Reading substitutions in a minibinder against a four-helix bundle protein

The target was a four-helix bundle protein from Bacteroidota, possibly one domain of a larger protein, with this sequence: MATIQSFEDLKVWQKSRILCNEIFDLITTGKFSKDFALVDQINKSSGSVMDNIAEGFGRMGNKEFINFLTYTYGSALECKSQLYRALDRKYMSKEKSEELFDLIEEIKKMTNALISYLGHSDLKGQKFKVRDNKKG

The starting design was a 63-residue minibinder with this sequence: DEEEEKLRKILKKYVLIFLVLWAVFGFTKEELIKLFKKVSDSLDEEGLKIFVEIVKEFEKEIQ

Backbone model:
Amino acid sequence: MATIQSFEDLKVWQKSRILCNEIFDLITTGKFSKDFALVDQINKSSGSVMDNIAEGFGRMGNKEFINFLTYTYGSALECKSQLYRALDRKYMSKEKSEELFDLIEEIKKMTNALISYLGHSDLKGQKFKVRDNKKG
Amino acid sequence: DEEEEKLRKILKKYVLIFLVLWAVFGFTKEELIKLFKKVSDSLDEEGLKIFVEIVKEFEKEIQ
């Protein structure tokens, strides 16, 4: 029985939290940790992916939620662009970069799926309350 | 015609639900394929063609 009571219940938020943890592990060790400017940039962009989902969920309308999810999408692209710089500077392996790019791509698509749902939805007011099995 | 438009509306709602099941509730690809098959089993050939079209439209939209 699926019930969404808080932003912590959202899978896309949970995936974004994983991204933030992965980014933290990268930026606190090795050569990456000494590139203070890039560390600051990517810490902010990855955090914005996660935080805009939470803030948008807290708004009481679909339009507001969509607006914040659009910011999540943009922050995910920004984070990906910064990871390319990290890769080019040899701060992580190619294999690690592929893992993070895949995670970001999943978050992007999940975010767009949620935007698409909210934009086409007949279900106003109460977000994500599943009342019957027809939605299965 | 009118019957086809009613079917498209219903099938569109199913695809929108699949998007939520994935992005919000974390359904796996395997779980979503199983649900797609359950809906597809209730459709004739023309209905299935429409369903696949709608899935492809939303896959493109969420890229």

All structures and outcomes described here were computed, and none was checked in the laboratory.

The site joined two regions of the target: its N-terminal residues, from Met1 to Val12, and a helical stretch from Lys109 to His120. In the starting design, the binder's first helix supplied most of the contacts. Its Lys12, Leu16, Leu19, Val20 and Trp22 lay along the target's helical stretch, while Ala23, Val24 and Phe25 met the N-terminal region, and a few side chains also reached the target's C-terminal tail. The binder's third helix added Phe58, Glu61 and Ile62. Each mutant carried a single substitution in the binder and was compared with the best design so far.

The first mutant changed phenylalanine 25 to tyrosine, and predicted binding was stronger. Near the end of the binder's first helix, the phenylalanine had rested against the target's Ala2, Ile4 and Val130. The tyrosine lay against Met1 and Ile4 and formed a hydrogen bond to the backbone of Ala2, while the binder's Leu21 also came into contact with Met1. Tyrosine keeps the aromatic ring and adds a hydroxyl, so it probably suited a spot where nonpolar side chains sit beside exposed backbone. This mutant became the best design so far.

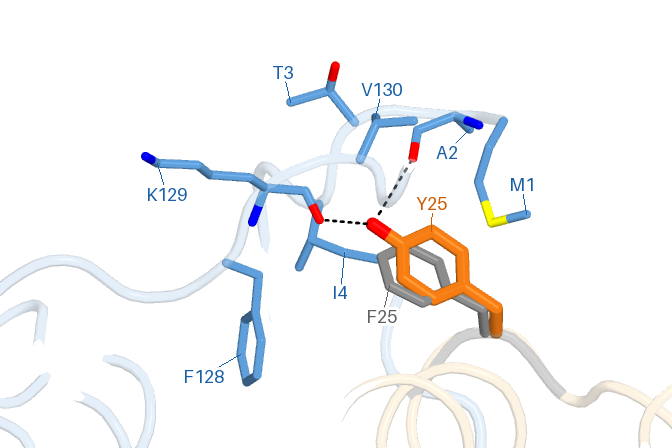
Phenylalanine 25 to tyrosine, with the old side chain in gray, the new one in orange and target residues, including Met1, Ala2, Ile4 and Val130, in blue. The close-ups each come from a single predicted structure, whose polar contacts are dashed; a bond that most other predictions lack is treated as absent in the text.

Changing the new tyrosine 25 to aspartate reduced predicted binding. The aspartate only grazed the target's Ile4, Lys11 and Lys127. The hydrogen bond to Ala2 disappeared, as did the packing of both this residue and the binder's Leu21 against Met1. A short, charged side chain apparently could not replace a ring that both covered nonpolar surface and held a polar group within reach of the backbone. Tyr25 was retained.

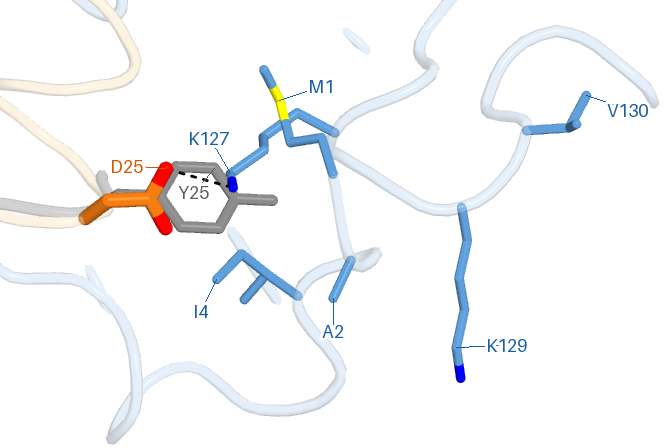
Tyrosine 25 to aspartate, shown with the target's Met1, Ala2, Ile4 and Lys127.

With isoleucine 62 changed to valine, predicted binding was unchanged. Near the end of the third helix, the isoleucine had touched the target's Asn112 and Ala113 and made a backbone hydrogen bond to Asn112. Valine preserved all of this and also met Lys109, although elsewhere the binder's Leu21 lost contact with Met1. The two side chains are branched, nonpolar and only a carbon apart, and either seemed adequate. The design kept Ile62.

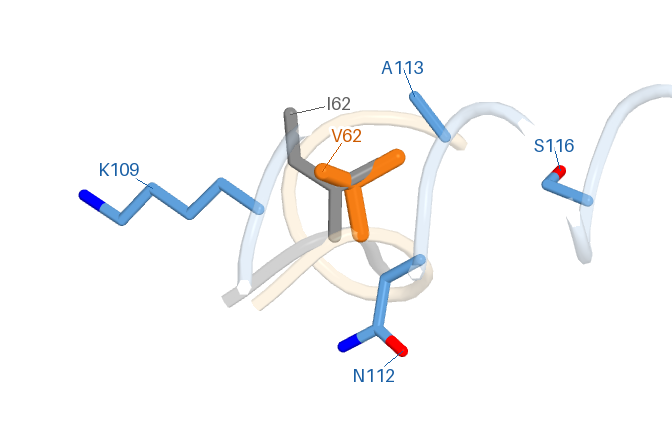
Isoleucine 62 to valine, beside the target's Lys109, Asn112 and Ala113.

The substitution of valine 20 to tyrosine was predicted to improve binding. This position in the first helix faced the target's Tyr117 both before and after the change, and the only added contact was elsewhere, between the binder's Tyr25 and the target's Ala2. A broad ring may have covered Tyr117 better than the small valine did, but the contacts alone did not establish the reason. The mutant, now carrying both Tyr20 and Tyr25, became the best design so far.

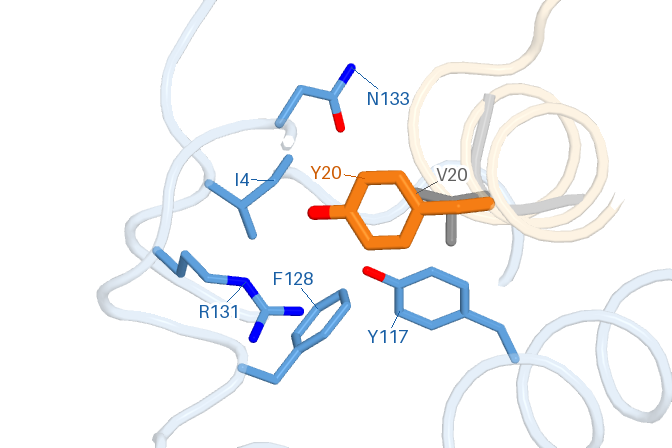
Valine 20 to tyrosine, with the target's Ile4, Tyr117 and Phe128.

Changing glutamine 63 to asparagine brought neither a predicted gain nor a loss. At the binder's C-terminus, the glutamine had only brushed the target's Tyr73, Lys109 and Asn112, whereas the shorter asparagine formed a hydrogen bond to Lys109. Such a bond at a flexible chain end may be worth little, because both partners could otherwise bond to water. The substitution was not carried forward.

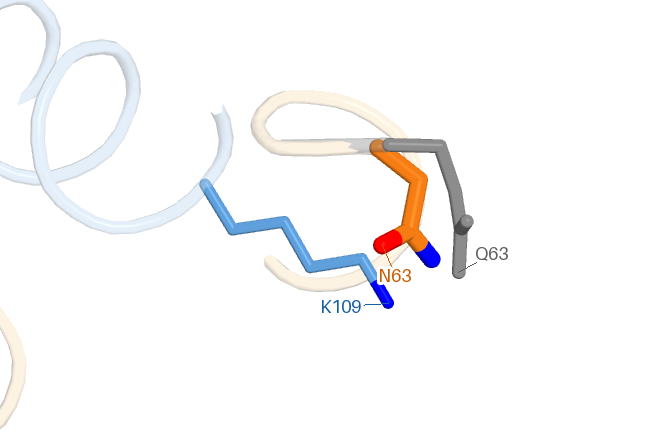
Glutamine 63 to asparagine, next to the target's Lys109.

Predicted binding also stayed level when the binder's lysine 12 was changed to methionine. The lysine, in the first helix, had leaned on the target's His120, and the methionine made only a glancing contact there. Removing the positive charge and loosening the contact had no evident cost, which suggested that this position contributed little. Lys12 stayed in place.

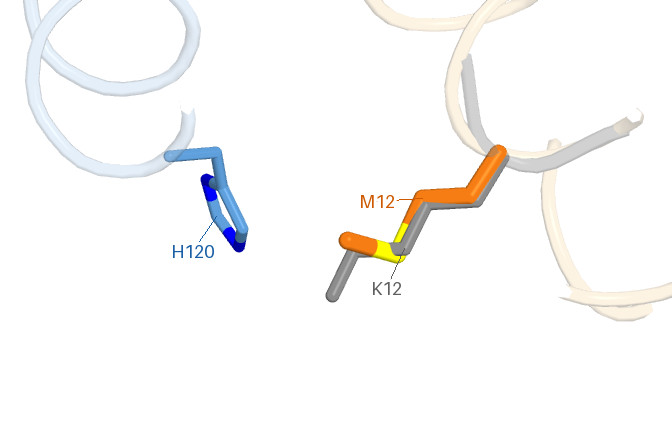
Lysine 12 to methionine, near the target's His120.

The mutant with leucine 16 changed to phenylalanine was predicted to bind much more weakly. The leucine had sat against the target's Tyr117 and His120, a turn along the first helix from Lys12. Phenylalanine touched both and reached Ser116 as well, but the binder's Lys12 and Phe58 lost contact with His120, and Glu61 lost its hydrogen bond to Ser116. The larger, rigid ring seems to have disturbed its neighbors, showing how a residue can gain a contact while the interface around it deteriorates. Leu16 was kept.

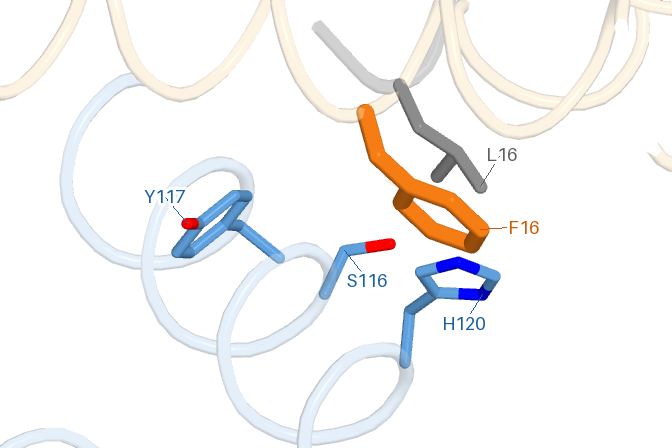
Leucine 16 to phenylalanine, with the target's Ser116, Tyr117 and His120.

Changing tryptophan 22 to threonine caused a large predicted loss. From the first helix, the tryptophan had spread across the target's Lys109, Met110 and Ala113, of which threonine reached only Ala113. The binder's Leu19 picked up contacts with Ser116 and Tyr117, and Ala23 with Leu114, while Tyr25 lost its packing against Ala2. The additions evidently did not make up for the missing indole ring, which is broad enough to cover a methionine and the hydrocarbon part of a lysine together. The design retained Trp22.

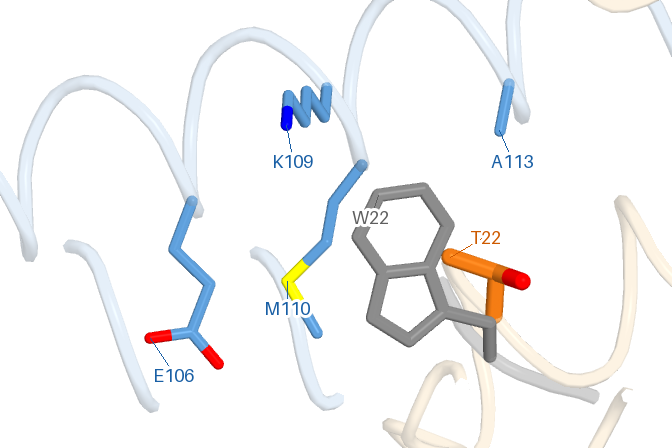
Tryptophan 22 to threonine, facing the target's Lys109, Met110 and Ala113.

For glutamate 61 to proline, predicted binding was far weaker. The glutamate had linked the third helix to the target's Ser116 by a hydrogen bond, whereas proline merely skimmed Asn112. The binder's Phe58 gained a contact with Ser116, and Ile62 lost its contact with Ala113. Proline cannot make the side-chain bond, and it also lacks the backbone NH that a helix normally uses. The loss could therefore reflect the missing bond, a distorted helix end or both. Glu61 remained.

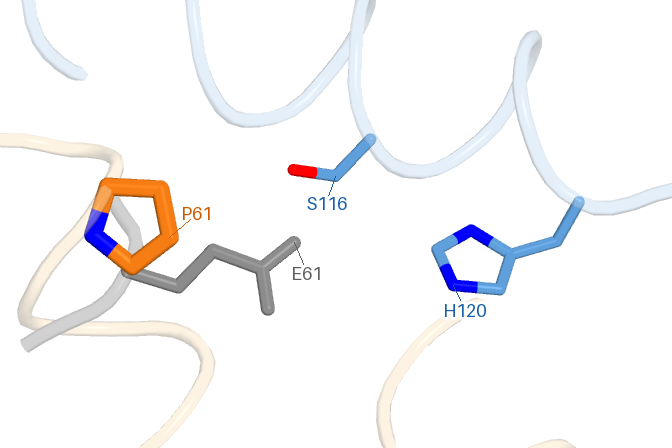
Glutamate 61 to proline, shown with the target's Ser116 and His120.

The substitution of valine 24 to isoleucine was predicted to impair binding severely. Late in the first helix, the valine had nestled against the target's Ile4 and Leu10, with its backbone hydrogen-bonded to the backbone of Lys11. Isoleucine kept these interactions and added Leu114, so the contacts offered no clear explanation. One possibility is that the space was already filled and an extra carbon strained the fit. A change that looks conservative need not be harmless, and Val24 was kept.

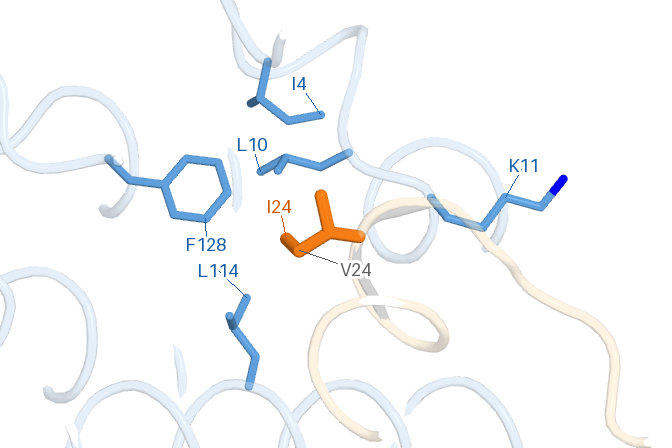
Valine 24 to isoleucine, among the target's Ile4, Leu10, Lys11 and Leu114.

Changing leucine 21 to isoleucine weakened predicted binding. The leucine had packed against the target's Met1, which the isoleucine hardly reached, although the binder's Tyr20 gained a contact with Leu114. The Met1 contact was probably not the whole explanation, since it had also vanished in the Val62 mutant without a penalty. Isoleucine branches closer to the backbone and may have fitted this part of the first helix less comfortably. The design kept Leu21.

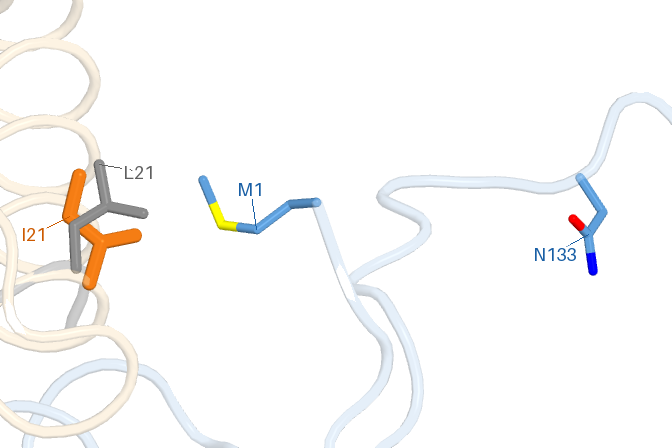
Leucine 21 to isoleucine, with the target's Met1 and Asn133.

When leucine 16 was changed to asparagine, predicted binding was greatly reduced. The asparagine still touched the target's Tyr117 but no longer His120. The binder's Lys12 also lost His120 and Leu19 lost Ala113, while Tyr20 gained Leu114. Asparagine resembles leucine in outline but is polar and somewhat smaller. Taken with the phenylalanine mutant, this suggested that the position needed both the nonpolar character and the size of leucine, which again stayed.

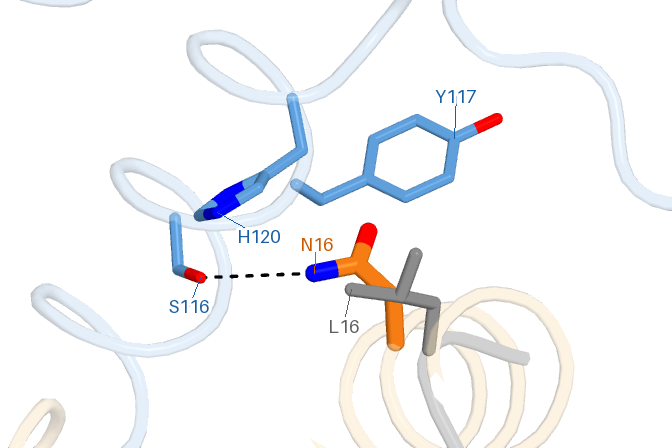
Leucine 16 to asparagine, beside the target's Ser116, Tyr117 and His120.

Changing phenylalanine 27 to tyrosine made no appreciable difference to predicted binding. In the loop after the first helix, the phenylalanine had rested on the target's Met1, and the tyrosine touched it only lightly. The same chemical change had helped at position 25, but here the hydroxyl formed no hydrogen bond with the target. Its value thus seemed to depend on having a partner within reach. Phe27 was retained.

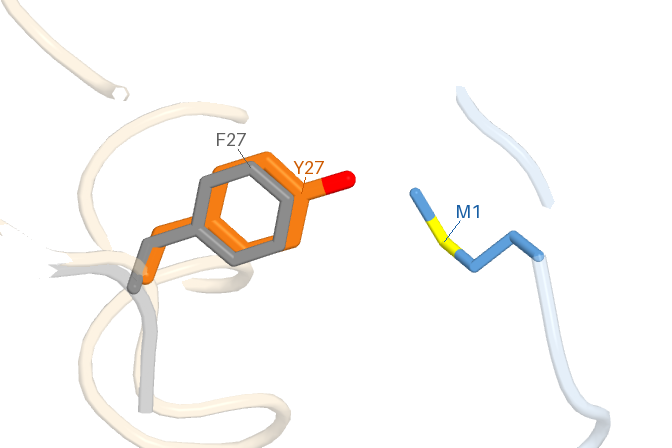
Phenylalanine 27 to tyrosine, next to the target's Met1.

A large predicted loss followed the substitution of leucine 19 to glutamate. Both side chains lay against the target's Ala113, so a change in contacts did not account for it. The likely cause was chemical: an alanine methyl group offers nothing to a carboxylate, which is costly to pull out of water without a polar partner. Leu19 remained in the first helix.

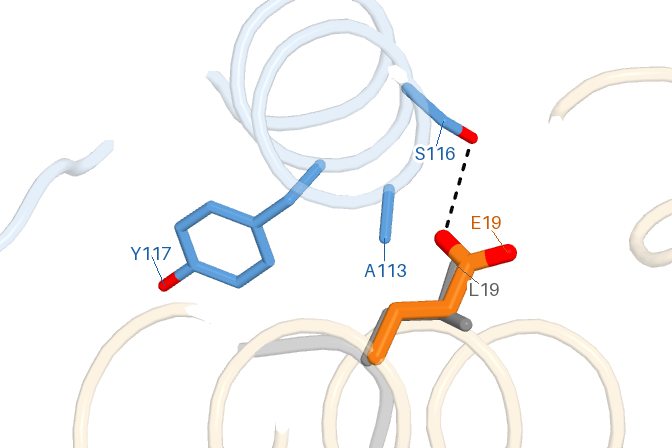
Leucine 19 to glutamate, with the target's Ala113, Ser116 and Tyr117.

With alanine 23 changed to tryptophan, predicted binding was drastically weaker. The alanine had touched the target's Met110 and formed a hydrogen bond from its own backbone to that of Val12. The mutant could not be placed on the target with confidence, so its contacts could not be interpreted. Backbone bonding requires the chains to approach closely, and there was probably no room for so large a side chain. Ala23 was kept.

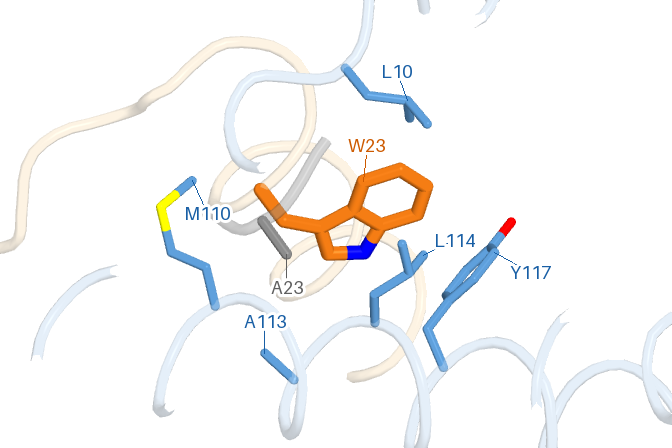
Alanine 23 to tryptophan, shown with the target's Leu10, Met110, Ala113 and Leu114.

The mutant with valine 24 changed to tryptophan was predicted to bind far more weakly. The tryptophan kept the backbone bond to the target's Lys11 and the contact with Leu10, gave up Ile4, and reached Phe57 and Leu114. The binder shifted on the target: its Ala23 gained Leu114, but Leu21 and Tyr25 lost Met1, and Tyr25 lost its hydrogen bond to Ala2. As with isoleucine, the result was consistent with a space too small for the new side chain. The design stayed with Val24.

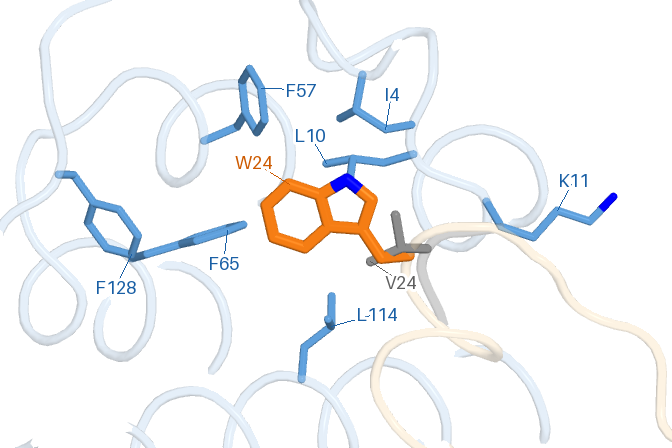
Valine 24 to tryptophan, among the target's Ile4, Leu10, Phe57 and Leu114.

Changing valine 24 to glutamate sharply reduced predicted binding. No reliable arrangement of the complex emerged to compare with the valine's packing against the target's Ile4 and Leu10. Glutamate is longer than valine and charged, and presumably suited those nonpolar neighbors poorly. All three replacements pointed to a need for a compact hydrophobic residue, and Val24 was retained.

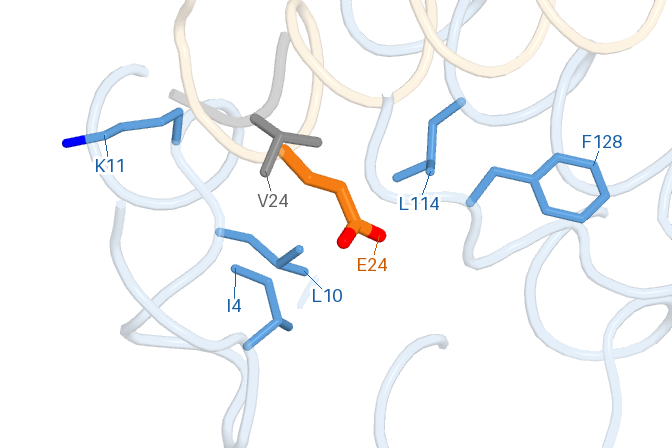
Valine 24 to glutamate, with the target's Ile4, Leu10, Lys11 and Leu114.

The best design overall carried two substitutions, phenylalanine 25 to tyrosine and valine 20 to tyrosine. It was predicted to bind much more tightly than the starting design, and its interface was modelled with confidence. Its sequence was: DEEEEKLRKILKKYVLIFLYLWAVYGFTKEELIKLFKKVSDSLDEEGLKIFVEIVKEFEKEIQ

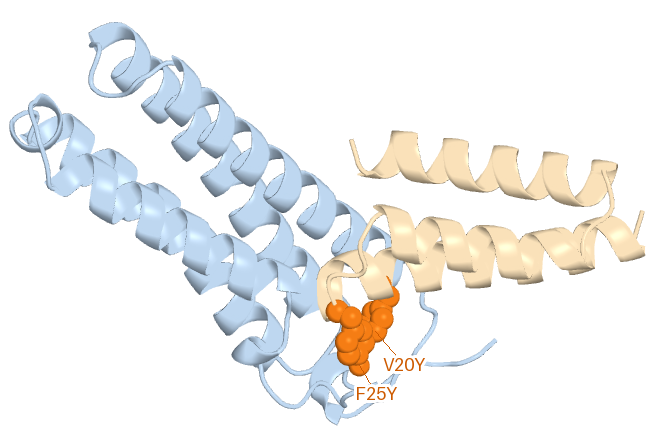
The final complex, with the target in pale blue, the binder in pale orange and the side chains that differ from the start as orange spheres.

For this target, the predictions favored a binder whose first helix carried the interface with closely fitted, mostly nonpolar side chains. Along the target's helical stretch, they favored leucine at binder position 16 against Tyr117 and His120, leucine at 19 against Ala113, tyrosine at 20 against Tyr117, and tryptophan at 22 across Lys109, Met110 and Ala113. At the target's N-terminal region, they favored small residues, Ala23 and Val24, where the binder's backbone bonded to Val12 and Lys11, along with Leu21 against Met1 and a tyrosine at 25 able both to pack and to bond to the Ala2 backbone. In the third helix, they preferred Glu61, bonded to the target's Ser116, over proline.

Binder positions 12, 27, 62 and 63 tolerated the one alternative tried at each, without a predicted gain. The changes to avoid, according to the predictions, were added bulk at 16, 23 or 24, a polar residue at 16, an acidic residue at 19, 24 or 25, a small residue at 22, isoleucine at 21 and proline at 61.